# Designing a minibinder for a Katanobacteria phosphoribosyltransferase domain

This site poses a problem of mixed chemistry: greasy helical surfaces lie among charged side chains, beside a stretch of backbone with hydrogen-bonding groups to satisfy. The target is a phosphoribosyltransferase domain-containing protein from Katanobacteria, and the binder has 73 residues. All structures and binding effects described here are inferred by computation, not observed.

Target sequence: MGYSSHGCNSKTYLDQLYSVCWYRDAVVSLVGALKYNRPVRKVLEVFEMFIEGSVISEIGYDWEQVVYIPIPLHVRKHRERGFNQSELLATILSKHLGGTVCTDMVVRKINTKSQASLPKGLRKDNMKGAFEWTEKYIPQKTSHIVLVDDVYTSGSTLNECARIIKEAGVKTVSAFTFARG

Starting binder sequence: MKSYFEELGERIAKALREIFKELGENVELKSVYIYAEIDGKIEGVIKFTFYYNPGDDEMKVKEIYDIIRKEKQ

The predicted pose of the binder on its target:
């Protein structure tokens, strides 16, 4: 069941994880630059150069059939930045590898009441219910979905999105992150 | 004559310096690694190394790369 790292061995819904660099040193600052809405174009050019220098295009044989789903940014953060960095990254992947970007298949739910009623420690563990399938696009069960985000750390967000998509009937869900921690 | 990866490394170094200068950040740019990870296996690691010559007005880029493909070049 899904892509597994040795440190994360319970209920994993991701089938594969792709990344092109380690989240350290200058890469931390590079990824962080997107949070300040400047200089977005130059940062995206560097992302493209990293993807160009990697061998990822040589390994993923069916990229042309992939549907990229950028991890939805929280509505509050989207307003502050004016863009979703995962959406921009997915566009770069589609340009380089082929495939289609879909931005309206999964959305973040707004559920502040149930979070407020939980003890503080339980709030960090409760990614369940943070996302929902919009049913606006029904992919084939044989579709290969690639979730896209900028950094992989614990994988909680990616795993919850993957769960929702698999419960909607999709067999294969992988992820791409630019960097891995 | 520069190789493909030497040209790539120079483009990356230039872009990173421009980004960090525009942000006003003092990020030490020593090296960058590019790879692909699939199924927990790392493929095609490339390392670019940068240096600064204190006697010059600009940081120079020196590229060192290790390519691990099939499982060594």
């Amino acid at each position: 069941m899904g892509y597994s790292s040795h440190g994360c061995n319970s209920k994993t819904y991701l089938d594969q994880l792709y990344s092109v660099c380690w989240y350290r040193d200058a890469v931390v600052s590079l990824v962080g630059a997107l949070k300040y809405n400047r200089p977005v174009r130059k940062v995206l050019e560097v992302f493209e150069m990293f993807i160009e220098g990697s061998v990822i295009s040589e390994i993923g044989y069916d990229w042309e059939q992939v549907v990229y789903i950028p991890i939805p940014l929280h509505v509050r953060k989207h307003r502050e930045r004016g863009f979703n960095q995962s959406e921009l990254l997915a566009t770069i992947l589609s340009k380089h590898l082929g495939g289609t970007v879909c931005t309206d298949m999964v959305v973040r739910k707004i559920n502040t009441k149930s979070q407020a009623s939980l003890p503080k420690g339980l709030r960090k563990d409760n990614m369940k219910g943070a996302f929902e399938w919009t049913e606006k696009y029904i992919p084939q069960k044989t579709s290969h979905i690639v979730l896209v985000d900028d950094v992989y750390t614990s994988g909680s967000t990616l795993n919850e999105c993957a769960r929702i998509i698999k419960e909607a009937g999709v067999k294969t869900v992988s992820a791409f992150t630019f960097a891995r921690g | 004559m520069k190789s493909y990866f030497e040209e790539l490394g120079e483009r990356i170094a230039k872009a990173l310096r421009e980004i960090f200068k525009e942000l006003g950040e003092n990020v030490e740019l020593k090296s960058v690694y590019i790879y692909a990870e699939i199924d927990g296996k790392i493929e095609g690691v490339i390392k670019f190394t940068f240096y600064y010559n204190p006697g010059d007005d600009e940081m120079k880029v020196k590229e060192i790369y290790d390519i691990i493909r099939k499982e060594k070049q």

The binder lays its first helix across the target's helices and runs its first strand alongside target residues 18 to 22. Every change is to the binder, and each variant is built on, and compared with, the best design so far.

## The binder's strands

Problem: Y35, in the first strand, packs against target V20, C21 and W22 and hydrogen-bonds to the backbone of the first two. What does Y35->I do?

Solution: Predicted binding is stronger, and the change is carried forward. I35 keeps the backbone bond to target V20 and packs against S19 and V20. The binder shifts, and its S31 gains a hydrogen bond to target D25. Isoleucine favors strand geometry, and its smaller size may let the chains settle together.

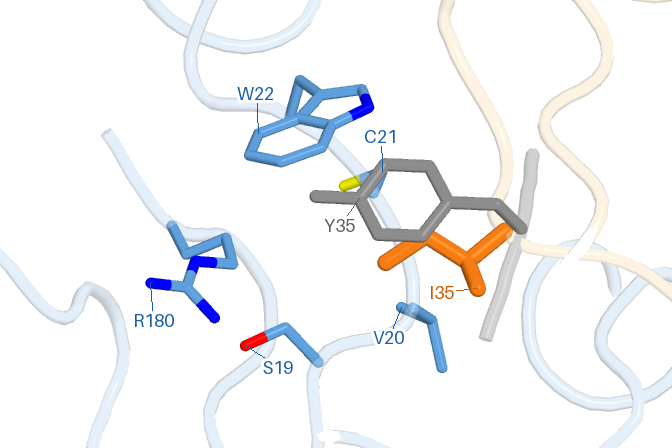
Y35->I beside target S19, V20, C21 and W22, with the old side chain gray, the new one orange and target residues blue. The close-ups each come from a single predicted structure, whose polar contacts are dashed; the text follows the consensus of the predictions, so the two can differ.

Problem: Binder R17 (helix), D39 (loop) and G44 (second strand) make no lasting target contact, and V45 only grazes target W22. How does R17->T/D39->N/G44->R/V45->E fare?

Solution: Predicted affinity rises, and all four changes are kept. R44 lies against target S54 and V55, hydrogen-bonding to the S54 backbone. E45 packs against and hydrogen-bonds to target W22, N39 bonds to target Q16, and T17 stays clear. Recruiting the second strand plausibly helps, though no change is tested alone.

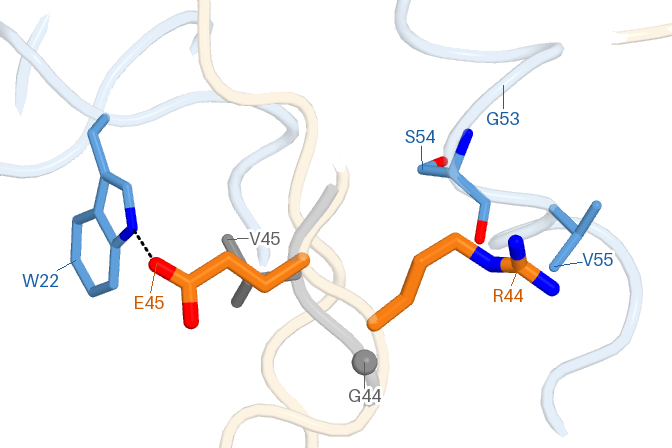
G44->R and V45->E near target W22, S54 and V55.

Problem: I38, in the first strand, rests on target I59. What follows from I38->V?

Solution: Predicted binding is essentially unchanged, so I38 stays. Valine still reaches target I59, suggesting that the extra carbon matters little here.

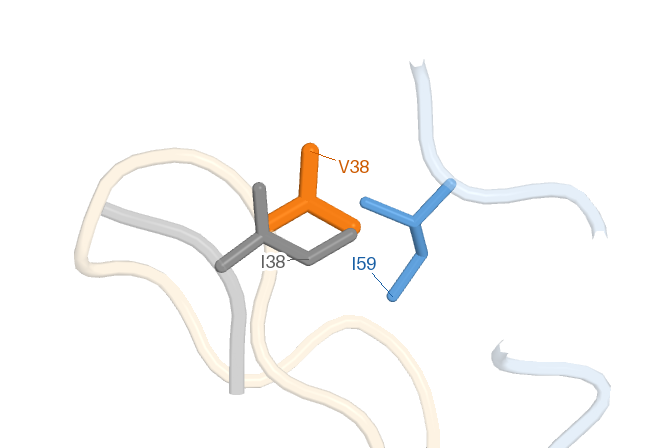
I38->V beside target I59.

## The helix and the strand ends

Problem: In the binder's helix, Y4 hydrogen-bonds to the backbone of target E52, and A15 touches target K42. Loop residue L29 has no steady partner, while S31 hydrogen-bonds to target D25 and A26. What comes of Y4->F/A15->K/L29->D/S31->K?

Solution: The modelled interaction gets stronger, and this becomes the best design so far. F4 and neighboring F5 pack on target G53, whose lack of a side chain leaves room for rings. K15 reaches target V46 and forms a salt bridge with target E45. K31 retains the backbone bonds, and D29 makes no steady contact. The ring packing and charge pair may both contribute.

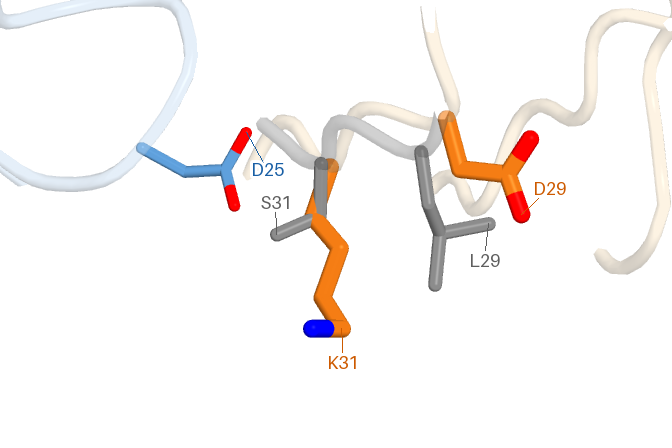
S31->K and L29->D near target D25.

Problem: Binder L16 packs on target L30, and E25 brushes target S29. E37 pairs with the target's S19 backbone and forms a salt bridge with R180, while binder E45 bonds to target W22. What is the effect of L16->K/E25->Y/E37->T/E45->I?

Solution: Predicted binding is greatly reduced, and the variant is dropped. The model cannot place the binder reliably, so new contacts are unknown. Putting a charge against leucine and removing two polar partnerships are plausible causes.

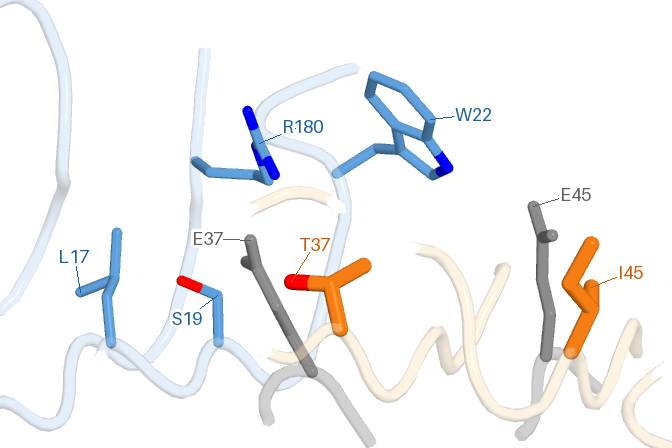
E37->T and E45->I with target S19, W22 and R180.

Problem: Binder I12 touches target M49, and I19 sits among target L30, P39, K42 and V43. Y33 lies along target W22 and R24, and E37 pairs with target R180. What happens with I12->K/I19->V/Y33->D/E37->L?

Solution: Predicted affinity falls sharply, again without a trustworthy pose, and nothing is kept. The changes remove hydrophobic surface from helix and strand and eliminate a salt bridge; any of these losses could matter.

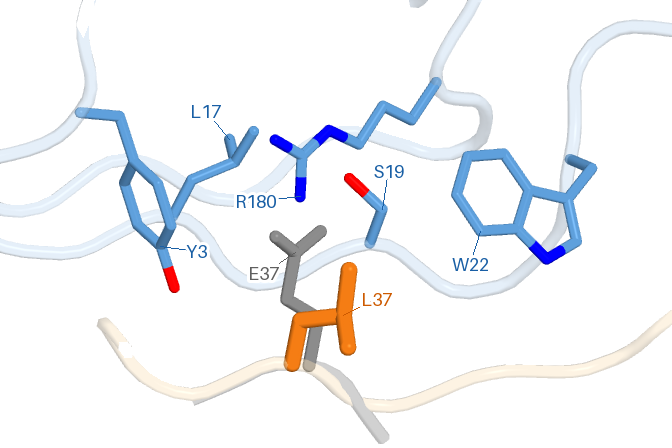
E37->L near target S19 and R180.

Problem: Binder L8 rests on target M49, E37 engages S19 and R180, I38 touches Y18 and I59, and R44 lies over S54 and V55. How does L8->E/E37->Y/I38->T/R44->K compare?

Solution: It is expected to be a weaker binder and is set aside. E8, T38 and K44 hold no steady contacts. Y37 packs on target Y18 and hydrogen-bonds to the S19 and S54 backbones, but cannot replace the charge pair. These new bonds apparently fail to offset the losses.

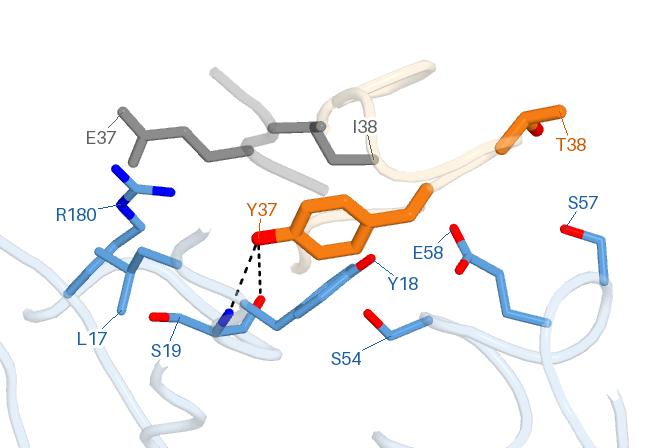
E37->Y and I38->T near target Y18, S19, S54 and R180, with the old binder laid onto the new pose.

## Along the helix

Problem: Binder F5 covers target G53, R11 packs on M49 and pairs with E52, and E18 skims K42. Binder E43, in the second strand, has no steady contact. What does F5->Y/R11->G/E18->R/E43->S do?

Solution: The modelled interaction gets weaker, so the changes are discarded. Y5 adds a hydrogen bond to the target's G53 backbone, and S43 stays clear. G11 hardly reaches target M49, and R18 lies against the like-charged target K42. Lost packing, glycine's tendency to loosen helices, or repulsion could be responsible.

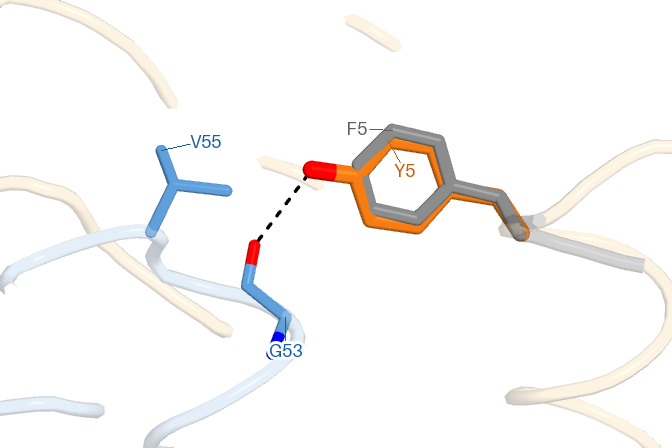
F5->Y beside target G53 and V55.

Problem: Binder E22 packs on target P39 and forms a salt bridge with K42. What is the result of E22->L?

Solution: Predicted affinity holds about level, and E22 stays. Leucine packs on both target residues, while binder E18 takes over the salt bridge, which may compensate.

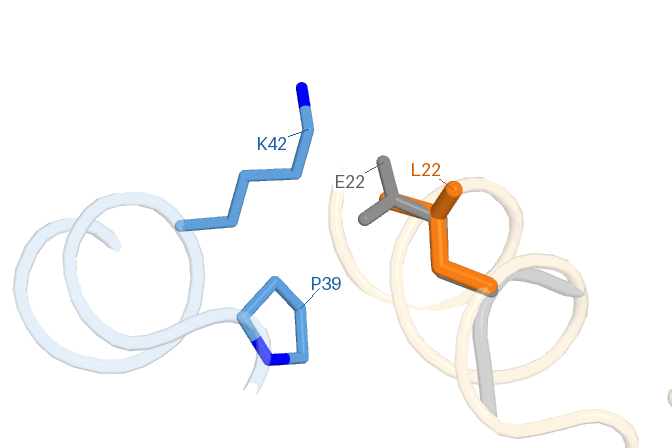
E22->L with target P39 and K42.

## The first strand and the loop before it

Problem: V32, in the first strand, touches target F50. How does V32->I fare?

Solution: Predicted binding is about the same, and V32 remains. Isoleucine reaches target A26 as well as F50, but either branched side chain seems adequate.

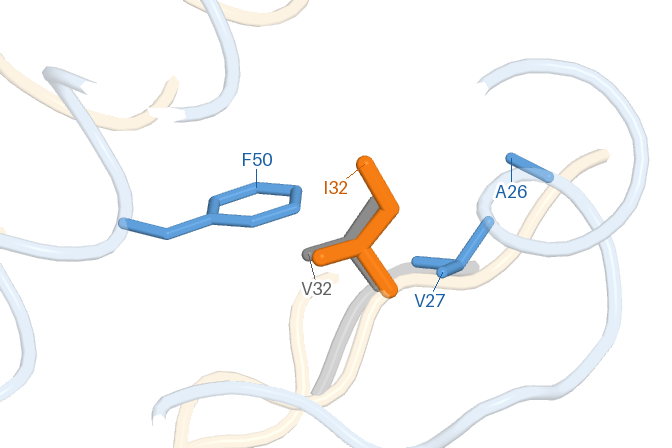
V32->I among target A26, V27 and F50.

Problem: Binder loop residue E25 makes only glancing contact with target S29. What follows from E25->Q?

Solution: The modelled interaction hardly changes, so E25 stays. Glutamine hydrogen-bonds to target S29, but such a peripheral bond may be worth little more than one to water.

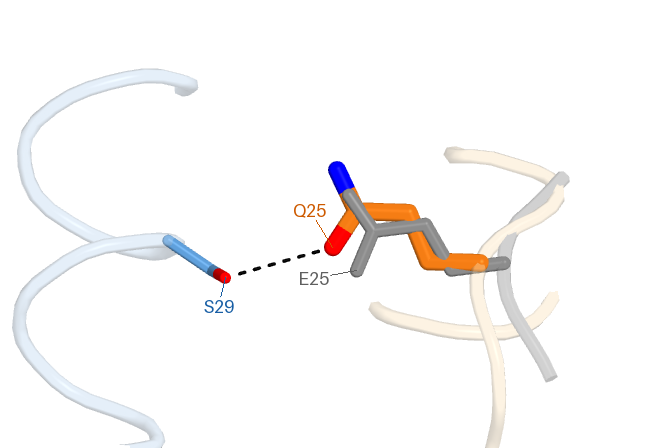
E25->Q beside target S29.

## Across the strands and helix

Problem: Binder E25 brushes target S29, A36 packs on S54, and I38 on Y18 and I59. Binder F48, in the second strand, has no steady contact. What comes of E25->I/A36->H/I38->V/F48->Y?

Solution: Predicted binding is weaker, and the variant is dropped. H36 bonds to the target's S54 backbone and touches V55, but V38 loses its contacts and binder E37 loses its backbone bond to target S19. I25 and Y48 contribute little or no contact. Histidine may crowd the strand.

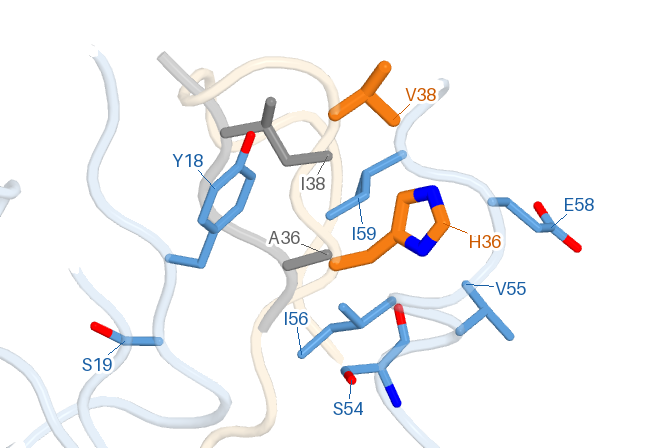
A36->H and I38->V near target Y18, S54, V55 and I59.

Problem: Binder F4 packs on target G53 and I12 on M49, E25 grazes S29, and E37 engages S19 and R180. What happens with F4->T/I12->V/E25->S/E37->N?

Solution: This is expected to be a much weaker binder, and it is not kept. T4 and S25 have no steady contacts, V12 moves to target F50, and binder F5 and I34 leave target G53. N37 touches target Y18 and bonds to the S19 backbone but lacks the salt bridge. Losses on both helix and strand probably add up.

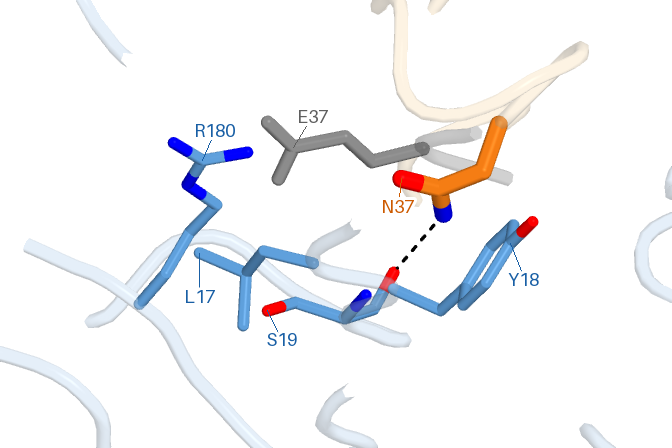
E37->N near target Y18, S19 and R180.

Problem: Binder S3 has no steady contact, K30 touches target A26, A36 meets S54, and I38 meets Y18 and I59. How does S3->T/K30->Y/A36->H/I38->V compare?

Solution: Predicted affinity falls, and the changes are discarded. T3 stays clear and Y30 still touches target A26. H36 bonds to the target's G53 backbone, V38 merely grazes V55, and the strand again loses its backbone bond to target S19. Since I38->V alone is neutral in an earlier design, histidine is the likelier cause, though it is never tested alone.

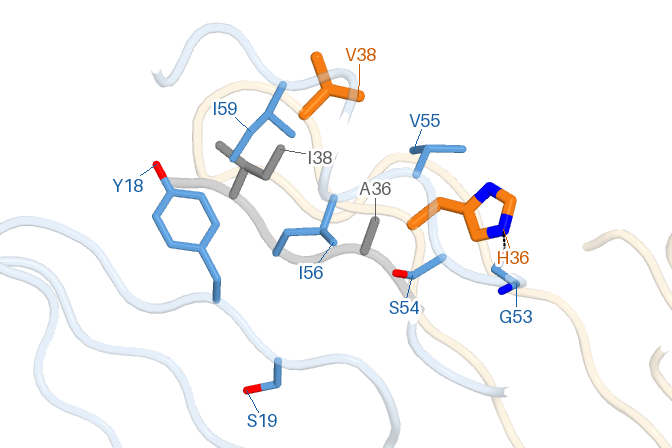
A36->H and I38->V near target G53, S54, V55 and I59.

Problem: Binder F4 covers target G53, L8 and I12 flank M49, and I38 touches Y18 and I59. What does F4->Y/L8->R/I12->V/I38->R do?

Solution: Predicted binding is reduced, so nothing carries forward. Y4 hydrogen-bonds to target E52, and V12 touches M49 and F50, but R8 loses contact and R38 scarcely reaches target E58. Charged side chains seem poorly suited to these two hydrophobic spots.

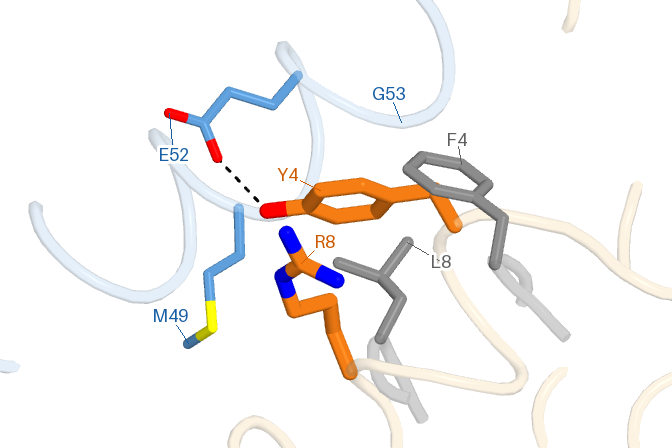
F4->Y and L8->R near target M49, E52 and G53.

Problem: Binder R11 packs on target M49 and forms a salt bridge with E52. What is the effect of R11->Q?

Solution: Predicted binding is effectively unchanged, and R11 stays. Glutamine keeps the packing, so the salt bridge appears dispensable. Binder E37 also loses its backbone bond to target S19, suggesting that this loss alone does not explain the weaker predictions above.

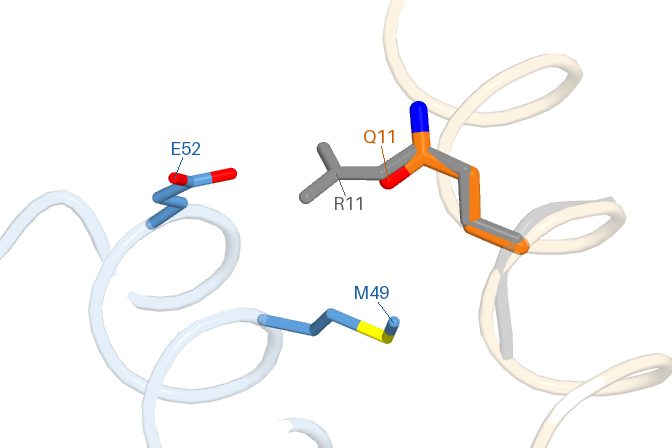
R11->Q with target M49 and E52.

## What this target wants

The best design overall carries Y4->F/A15->K/R17->T/L29->D/S31->K/Y35->I/D39->N/G44->R/V45->E. Its predicted binding is far stronger than the starting binder's, and its interface is modelled with confidence.

Final sequence: MKSFFEELGERIAKKLTEIFKELGENVEDKKVYIIAEINGKIEREIKFTFYYNPGDDEMKVKEIYDIIRKEKQ

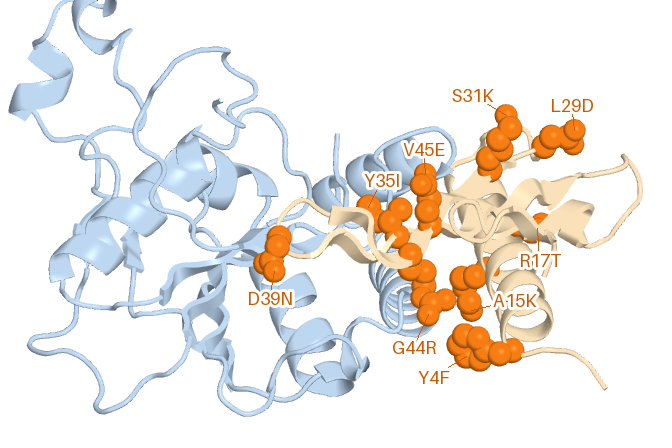
The final complex, with the target pale blue, the binder pale orange and side chains that differ from the start as orange spheres.

On the binder's helix, the predictions favor aromatic rings at 4 and 5 over target G53, hydrophobic residues at 8 and 12 against target M49, and more at 16 and 19 against target L30. Lysine at 15 complements target E45.

On the strands, they favor backbone pairing with the target, supported by isoleucine at 35, a small residue at 36, glutamate at 37 facing target R180, and a branched hydrophobic residue at 38. Binder R44 and E45 extend the interface to target S54 and W22. Positions 11, 22, 25 and 32 tolerate the single changes tried.

The predictions argue against charges at the hydrophobic contacts, glycine at 11, histidine at 36 and replacing E37, although these warnings all come from variants with several changes. An added hydrogen bond does not by itself promise stronger predicted binding.